# Nanobody substitutions at the strand edges of an Hsp20

An exposed β-strand edge poses two chemical problems for a binder: its backbone offers hydrogen bonds only at the right geometry, and its side chains need compatible neighbours. The site studied here, on the heat-shock protein Hsp20 from Acidobacteriota, combined strands and loops bearing a mixture of hydrophobic, polar and charged groups.

Target sequence: MSRKRVLIRRYAGEVKYRRPSGPLWEPAADIYKTSEGWVIKLDLAGVRPDDLEVLIVGDELIVRGVRRDSFINEGWSYYQLEITYSRFERAISIPCDWTQACIRSESREGWLIVHITCDK

Starting nanobody: QVQLQESGGGLVQAGESLRLSCAASGGTFSINNMGWFRQAPGKEREFVASIWLSTRVIYAMDFVKGRFTISRDNSKNTLYLQMNSLKPEDTAVYYCAASLNDYLSAKPEDYDYWGQGTQVTVSS

Structure prediction before any mutation:
């Protein structure tokens, strides 16, 4: 099994010869308060649907999974690598009575958008 | 018309596991989400978990955290509930439900189709 090219800047603090101690990458999120509840937009670019798990448990939205590097070509020389490929998990807590909430999601252009309708 | 059939219930001892299945058939497959409810003797029907079929977004009650996992099989319209570390308080009839709504909900009235239920009994 050949070793994958490692992004030096991101891996300098976590050498490829050590196990990760936690998520190396955490998806960025924008959270909006609306008149009817909340909207959460997560940047999941490059994450395949089969590698993504979205859970709403208690008062938390949890996204977790893995972003895989399937873009390998033996004929290419790497000049600069900045994209992180790792397992990830992010928990977002929203003040909402989830037992009464209506939850919608949509995915587009690498975004996951979760709409939560709950009273104030 | 959509029909839902549960299976996999039974009698187990505390600490053991069961996997429930729910097969959806009939009608159009315009179902947007599916879920599990349970009803213990003398109690009201209680939401367990649901899953948005197209995106696999999961909504679950806090009591199932770390013990129950909801999932589905894309190719067969089958919903699963993996129940681990079962406790006597998990004893109930478990119902599969399906909704045409474009949202997830914990409320039974938001579900359009129901199965007949499968009994899960957990002895101490």
């Amino acid at each position: 099994m050949s070793r994958k090219r490692v992004l030096i800047r991101r891996y300098a603090g976590e050498v490829k010869y050590r196990r990760p101690s936690g998520p190396l990458w955490e998806p960025a999120a924008d959270i909006y308060k609306t008149s009817e509840g909340w909207v959460i937009k997560l940047d999941l670019a490059g994450v395949r649907p089969d590698d993504l798990e979205v859970l709403i448990v208690g008062d938390e939205l949890i996204v977790r999974g893995v972003r895989r590097d399937s873009f390998i070509n033996e004929g290419w020389s790497y000049y600069q690598l900045e994209i992180t490929y790792s397992r990830f998990e992010r928990a977002i807590s929203i003040p909402c009575d989830w037992t009464q909430a209506c939850i919608r999601s949509e995915s587009r252009e690498g975004w996951l958008i979760v709409h939560i309708t709950c009273d104030k | 018309q959509v029909q839902l059939q549960e299976s996999g219930g039974g009698l187990v001892q505390a600490g053991e596991s069961l996997r429930l299945s729910c097969a959806a058939s009939g009608g159009t497959f315009s179902i947007n989400n599916m879920g599990w409810f349970r009803q213990a003797p003398g109690k009201e029907r209680e939401f367990v978990a649901s899953i948005w079929l197209s995106t696999r977004v999961i909504y679950a009650m806090d009591f199932v955290k770390g013990r129950f996992t909801i999932s589905r099989d894309n190719s067969k319209n089958t919903l699963y509930l993996q129940m681990n570390s079962l406790k006597p308080e998990d004893t109930a009839v478990y119902y599969c439900a399906a909704s045409l709504n474009d949202y997830l909900s914990a409320k039974p009235e938001d579900y359009d189709y129901w199965g007949q239920g499968t009994q899960v009994t957990v002895s101490s």

All structures and binding changes came from a predictive model's assessment of the interface, and none was measured at the bench. Residues are numbered sequentially along each chain, without an antibody scheme.

In the starting model, binder Ile58 and Ala60 made backbone hydrogen bonds to the target strand running from Val54 to Ile56, while binder Leu104 paired with target Ile103. Binder Arg56 and Asp102 formed salt bridges with target Asp50 and Arg104, respectively. Each design was built on, and compared with, the best sequence so far, called the baseline.

## 1. Trp52 to Phe, Ser105 to Phe

Changing binder Trp52 to Phe in CDR2 and Ser105 to Phe in CDR3 gave a far better predicted binder. Both original residues had only grazed the target. Phe52 packed against target Ile103 and Arg104, Phe105 lay against target Gln100 and Ala101, and binder Val57 gained contact with target Ile56. Closer packing in both loops probably explained the gain, though their shares could not be separated. This design became the baseline.

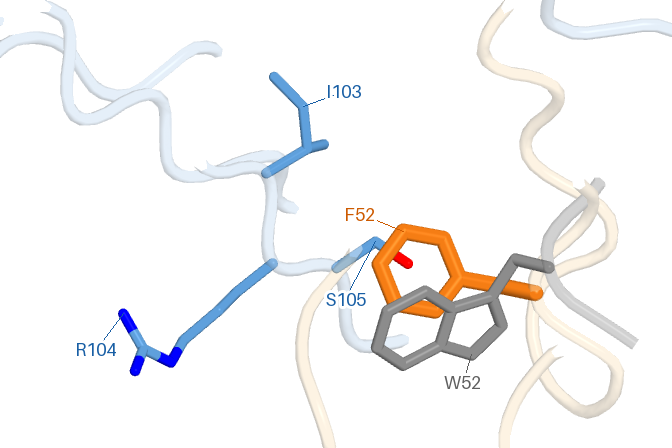
Binder Trp52 to Phe beside target Ile103, Arg104 and Ser105, with the old side chain gray, the new one orange and target residues blue. Only one of the repeated predictions is pictured each time, with dashes for its possible hydrogen bonds; the discussion ignores those that don't recur across predictions.

## 2. Leu104 to Met, Phe105 to Thr

With Leu104 to Met and Phe105 to Thr in CDR3, the design ranked higher. Met104 kept the backbone hydrogen bond to target Ile103 and added packing against it, perhaps because a flexible, unbranched chain fitted there more easily. Thr105 touched target Cys102 in place of Gln100 and Ala101. Packing was lost between binder Phe52 and target Ile103, and between binder Tyr103 and target Arg104. Both substitutions were carried forward.

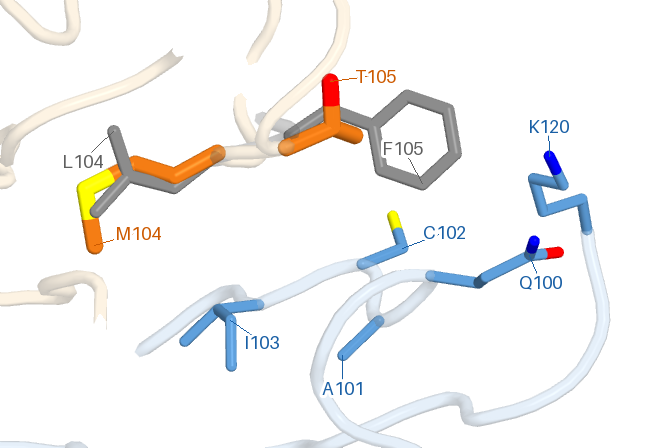
Binder Leu104 to Met and Phe105 to Thr, with target Gln100, Ala101, Cys102 and Ile103.

## 3. Thr55 to Ala, Arg56 to Glu

The CDR2 pair Thr55 to Ala and Arg56 to Glu was strongly disfavored by the calculation. Thr55 had hydrogen-bonded to target Ser105 and nestled against Ser105, Glu106 and Leu112. Arg56 had bonded to the backbone of target Pro49 and formed the salt bridge with Asp50. The replacements kept none of these interactions, and the nanobody shifted. Removing a hydroxyl and putting negative charge near an aspartate were both plausible costs. The baseline stayed.

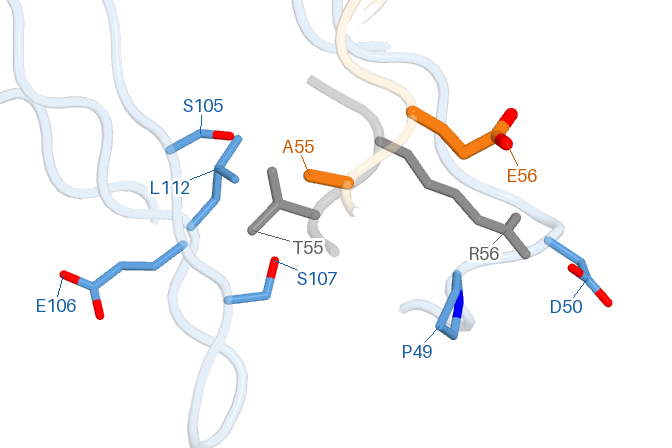
Binder Thr55 to Ala and Arg56 to Glu, with target Pro49, Asp50, Ser105 and Leu112.

## 4. Asp102 to Ser, Ala106 to Phe

After Asp102 to Ser and Ala106 to Phe in CDR3, the modelled interaction became much weaker. Asp102 hardly reached target Arg104 in this baseline, and serine was similar. Phe106 found new packing on target Ile56, Trp98 and Ile103, but the pose moved, and binder Ile58 lost its backbone bond to target Ile56 and its contact with Leu55. The ring may have gained its place at the expense of the original strand pairing. Neither substitution was kept.

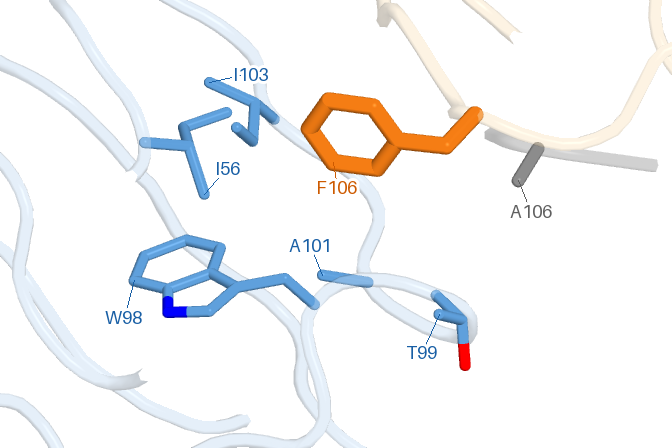
Binder Ala106 to Phe near target Ile56, Trp98 and Ile103.

## 5. Arg56 to Leu, Tyr59 to Asn

Combining Arg56 to Leu with Tyr59 to Asn in CDR2 produced a far poorer predicted binder, which was dropped. Leucine gave up the interactions with target Pro49 and Asp50. Tyr59 had covered a hydrophobic patch of target Ile56, Trp98 and Ile103 while hydrogen-bonding to the Trp98 backbone, whereas the short, polar asparagine reached only Ile103. Either loss could have driven the result.

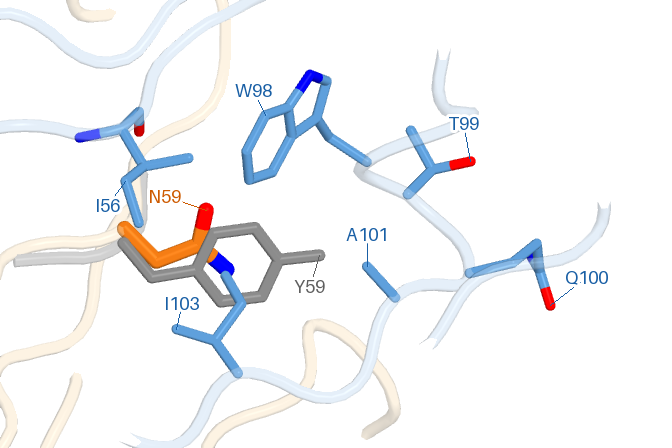
Binder Tyr59 to Asn, shown with target Ile56, Trp98 and Ile103.

## 6. Tyr103 to Trp, Lys107 to Met

Together, Tyr103 to Trp and Lys107 to Met in CDR3 were expected to hurt binding. Tryptophan rested on target Cys102 just as tyrosine had. Lys107 had only brushed target Lys120, and methionine found no consistent partner. These small differences did not explain the decline, and the baseline was retained.

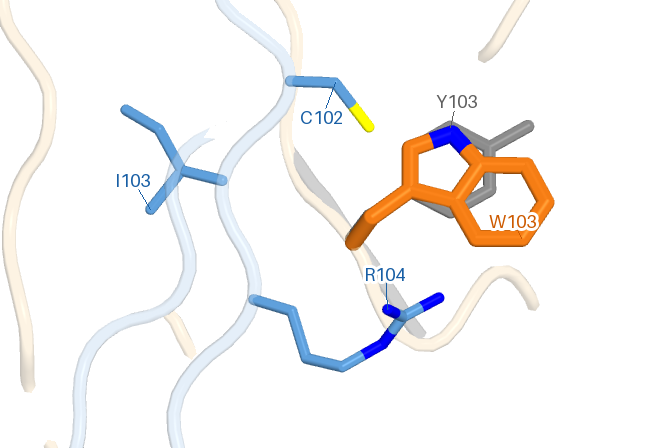
Binder Tyr103 to Trp beside target Cys102, Ile103 and Arg104.

## 7. Ile58 to Gly, Tyr59 to Asn

The design carrying Ile58 to Gly and Tyr59 to Asn in CDR2 ranked far lower and was set aside. In a shifted pose, Gly58 lacked isoleucine's backbone bonds to target Val54 and Ile56 and its packing on Leu55, while Asn59 made no lasting contact. Glycine can form the same backbone bonds in principle, but it is flexible where β-branched isoleucine favors an extended strand. That, along with the missing tyrosine ring, may have loosened the pairing.

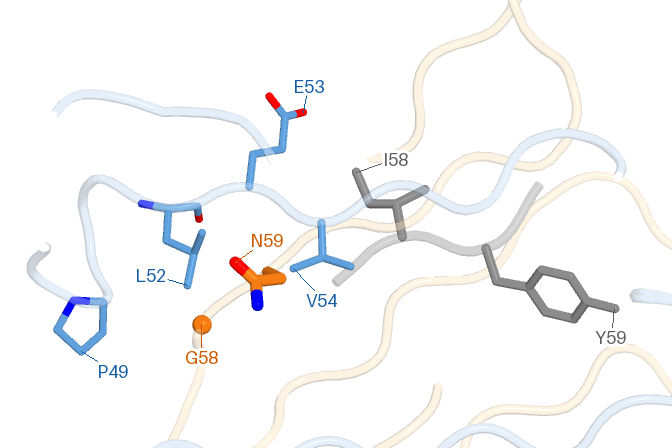
Binder Ile58 to Gly and Tyr59 to Asn, with the old binder laid onto the new pose near target Pro49, Leu52, Glu53 and Val54.

## 8. Met104 to Tyr, Ala106 to Phe

Met104 to Tyr and Ala106 to Phe, both in CDR3, were heavily disfavored and were not kept. The nanobody could not be placed reliably, so its new contacts were unknown. In the baseline, Met104 had engaged target Ile103 through both backbone bonding and packing. Two added rings might have crowded this region, but that remained a guess.

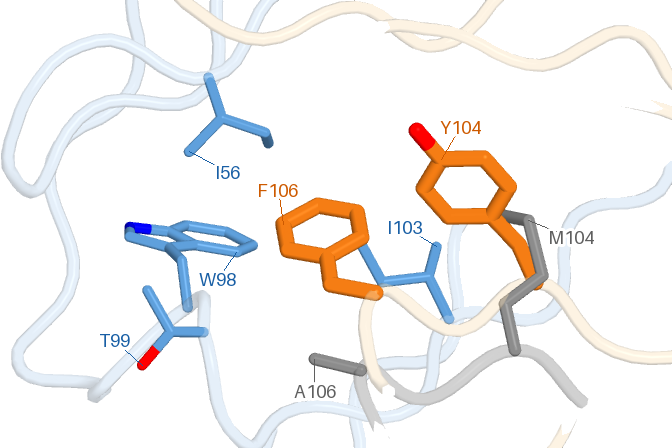
Binder Met104 to Tyr and Ala106 to Phe, with target Ile56, Trp98, Thr99 and Ile103.

## 9. Thr55 to Ser, Asp102 to Phe

Thr55 to Ser in CDR2 and Asp102 to Phe in CDR3 weakened the modelled interaction sharply. Serine preserved the hydrogen bond to target Ser105 but lost the packing on Ser105, Glu106 and Leu112, suggesting that threonine's methyl group mattered. Phe102 only skimmed target Ile103 and Arg104, so a large nonpolar group with little to cover may also have contributed. The baseline was unchanged.

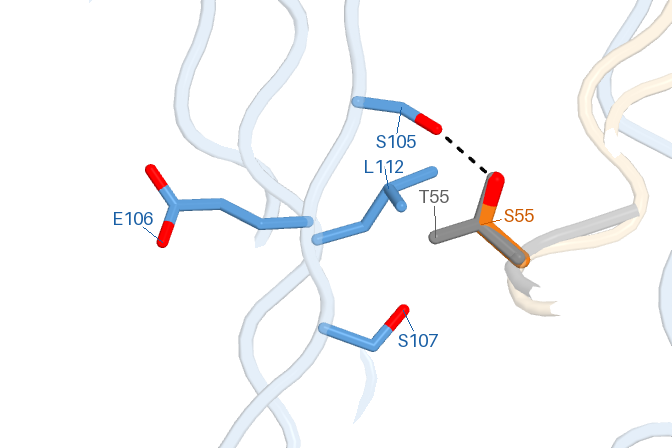
Binder Thr55 to Ser among target Ser105, Glu106, Ser107 and Leu112.

## 10. Tyr59 to Leu, Tyr103 to Ile

With binder Tyr59 to Leu and Tyr103 to Ile, the ranking stayed about level. Leu59 still packed on target Ile56 and Ile103, although it lost both interactions with Trp98. Binder Ile103 contacted target Cys102 and Arg104, and packing on target Ile103 passed from binder Met104 to Phe52. Nonpolar coverage thus seemed more important at position 59 than tyrosine's hydrogen bond. With no clear gain, the baseline stood.

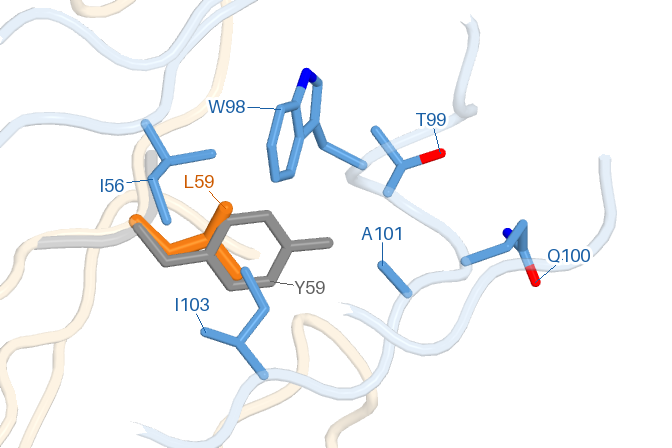
Binder Tyr59 to Leu near target Ile56, Trp98 and Ile103.

## 11. Phe52 to Leu, Asp102 to Pro

Changing binder Phe52 to Leu and Asp102 to Pro made little difference to predicted binding. Leucine lay against target Arg104 as phenylalanine had, so an aromatic ring appeared unnecessary for that contact. Proline stayed at the fringe of target Ile103 and Arg104, which suggested that the aspartate's charge was dispensable here. Neither substitution was adopted.

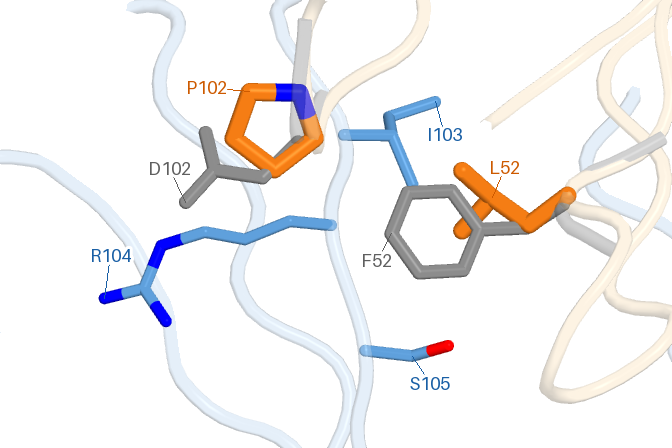
Binder Phe52 to Leu and Asp102 to Pro, with target Ile103, Arg104 and Ser105.

## 12. Val57 to Ile, Asp102 to Gly

Val57 to Ile in CDR2, paired with Asp102 to Gly in CDR3, ranked lower. Isoleucine met the same target residues as valine (Val54, Ile56 and Leu112), Gly102 remained peripheral, and binder Tyr103 regained contact with target Arg104. The contacts offered no clear cause, although a tight fit at position 57 or a floppier CDR3 was possible. The pair was discarded.

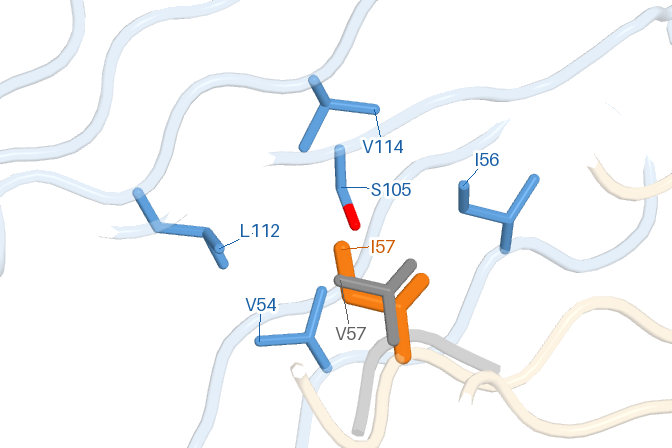
Binder Val57 to Ile beside target Val54, Ile56, Leu112 and Val114.

## 13. Tyr59 to Asp, Thr105 to Ile

Binder Tyr59 to Asp and Thr105 to Ile were jointly expected to hurt a great deal, and neither was retained. No trustworthy arrangement of the complex emerged. Tyr59 had sat on the target's hydrophobic patch, where burying a carboxylate would probably be costly. A contribution from position 105, previously against target Cys102, could not be excluded.

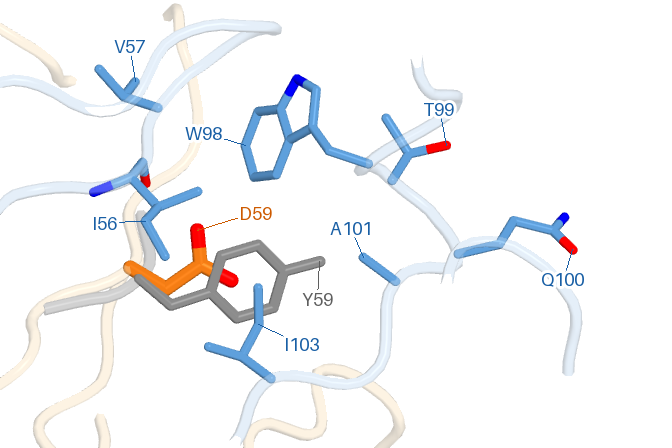
Binder Tyr59 to Asp, with the variant laid onto the earlier pose near target Ile56, Trp98 and Ile103.

## 14. Arg56 to Tyr, Thr105 to Asn

Arg56 to Tyr in CDR2 and Thr105 to Asn in CDR3 made a much poorer predicted binder. Tyrosine packed on target Pro49, Leu52 and Leu112, but supplied neither the Asp50 salt bridge nor the bond to the Pro49 backbone. Asn105 maintained contact with target Cys102. The likelier reading was that extra packing could not replace arginine's polar interactions. The baseline held.

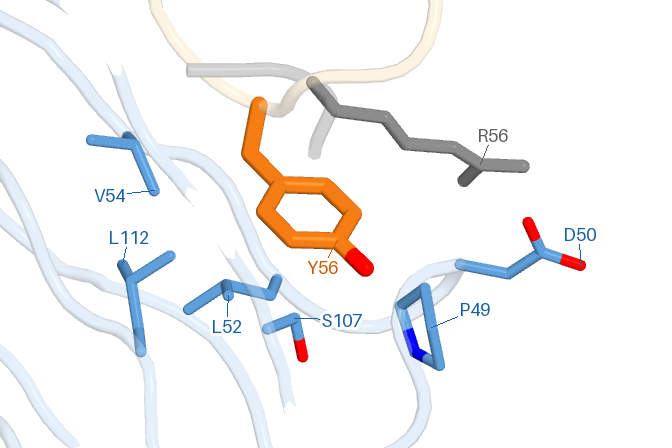
Binder Arg56 to Tyr, with target Pro49, Asp50, Leu52 and Leu112.

## 15. Tyr59 to Gln, Ala106 to Ser

On changing binder Tyr59 to Gln and Ala106 to Ser, the modelled interaction got weaker. Glutamine kept the hydrogen bond to the target's Trp98 backbone and the contact with Ile103, but no longer packed on Ile56 or Trp98. Ser106 added a bond to the backbone of target Thr99. Hydrogen bonds apparently did not make up for reduced hydrophobic coverage, and the pair was not carried forward.

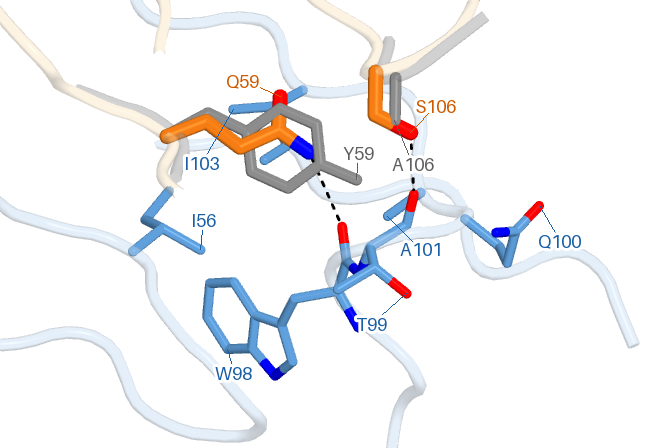
Binder Tyr59 to Gln and Ala106 to Ser, with target Ile56, Trp98, Thr99 and Ile103.

## 16. Tyr59 to Trp, Ala106 to Trp

The binder substitutions Tyr59 to Trp and Ala106 to Trp ranked roughly even with the baseline, which stayed in place. Trp59 lost the hydrogen bond but covered target Ile56, Trp98, Ile103 and also Ala101. Trp106 leaned on target Trp98 and Thr99. Bulk at position 106 could therefore be accommodated in this pairing, although the added contact brought no predicted benefit.

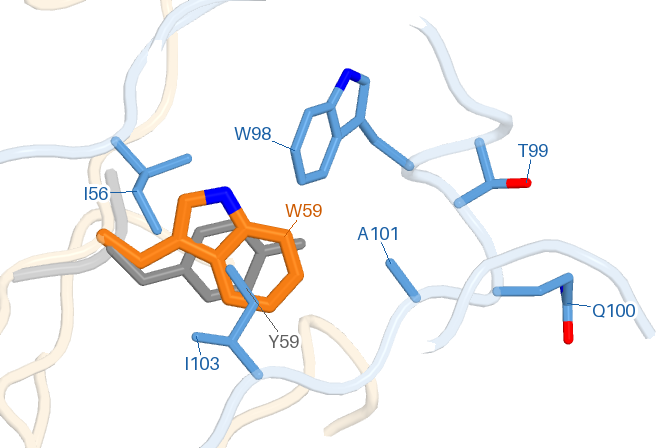
Binder Tyr59 to Trp near target Ile56, Trp98, Ala101 and Ile103.

## 17. Tyr103 to Trp, Lys107 to Trp

In CDR3, Tyr103 to Trp with Lys107 to Trp was strongly disfavored by the calculation and was rejected. The pose was too uncertain for contacts to explain why. Design 6 had also carried Trp103 and declined less, so tryptophan seemed less suitable than methionine at position 107 in that background.

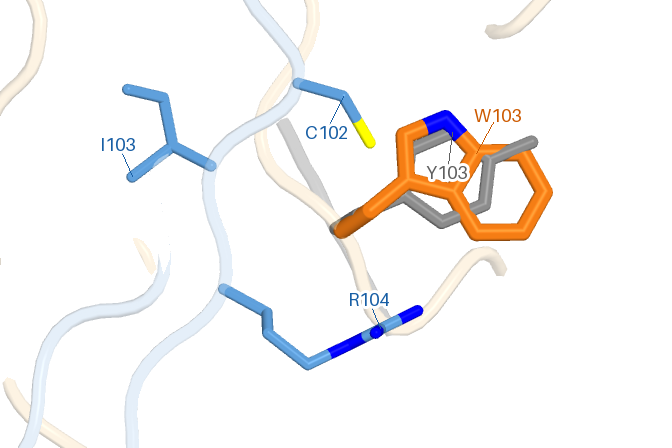
Binder Tyr103 to Trp, with the variant laid onto the earlier pose beside target Cys102, Ile103 and Arg104.

## The resulting nanobody

Design 2 was the best overall, ranking far above the start with a confidently predicted interface. Its net substitutions were Trp52 to Phe, Leu104 to Met and Ser105 to Thr.

Final sequence: QVQLQESGGGLVQAGESLRLSCAASGGTFSINNMGWFRQAPGKEREFVASIFLSTRVIYAMDFVKGRFTISRDNSKNTLYLQMNSLKPEDTAVYYCAASLNDYMTAKPEDYDYWGQGTQVTVSS

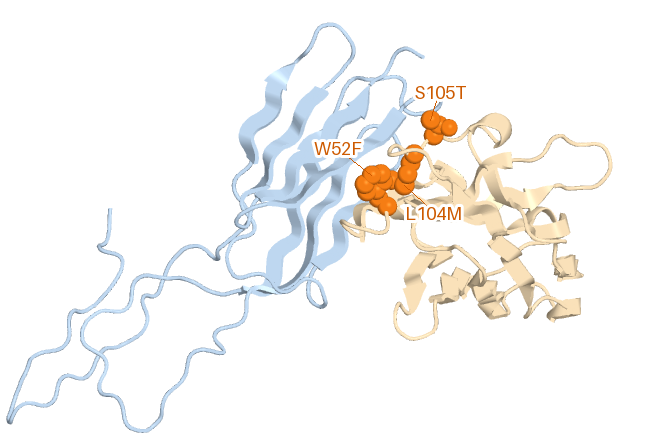
The whole final complex, with the target pale blue, the binder pale orange and side chains that differ from the start as orange spheres.

## What the predictions favored

Because substitutions came in pairs, preferences at single positions were inferences. The favored interface rested on backbone pairing with two target strands: binder Ile58 and Ala60 along target Val54 to Ile56, and binder Met104 against target Ile103. Framework Lys65 added a salt bridge to target Glu60.

In CDR2, the predictions favored threonine at 55 for both hydrogen bonding and packing, arginine at 56 facing target Asp50, compact valine at 57 and strand-forming isoleucine at 58. Position 59 called for a sizeable hydrophobic side chain over target Ile56 and Ile103, with Tyr, Leu and Trp all serving. Phe or Leu suited position 52. In CDR3, Met104 with Thr105 was the preferred pair, and Tyr or Ile at 103 covered target Cys102.

The predictions argued against Asn, Gln or Asp at binder position 59, glycine at 58, trimming Thr55 and replacing Arg56. Adding large aromatics to the final CDR3 was neutral at best, and new packing did not rescue designs that had lost part of the original strand pairing or the salt bridge to target Asp50.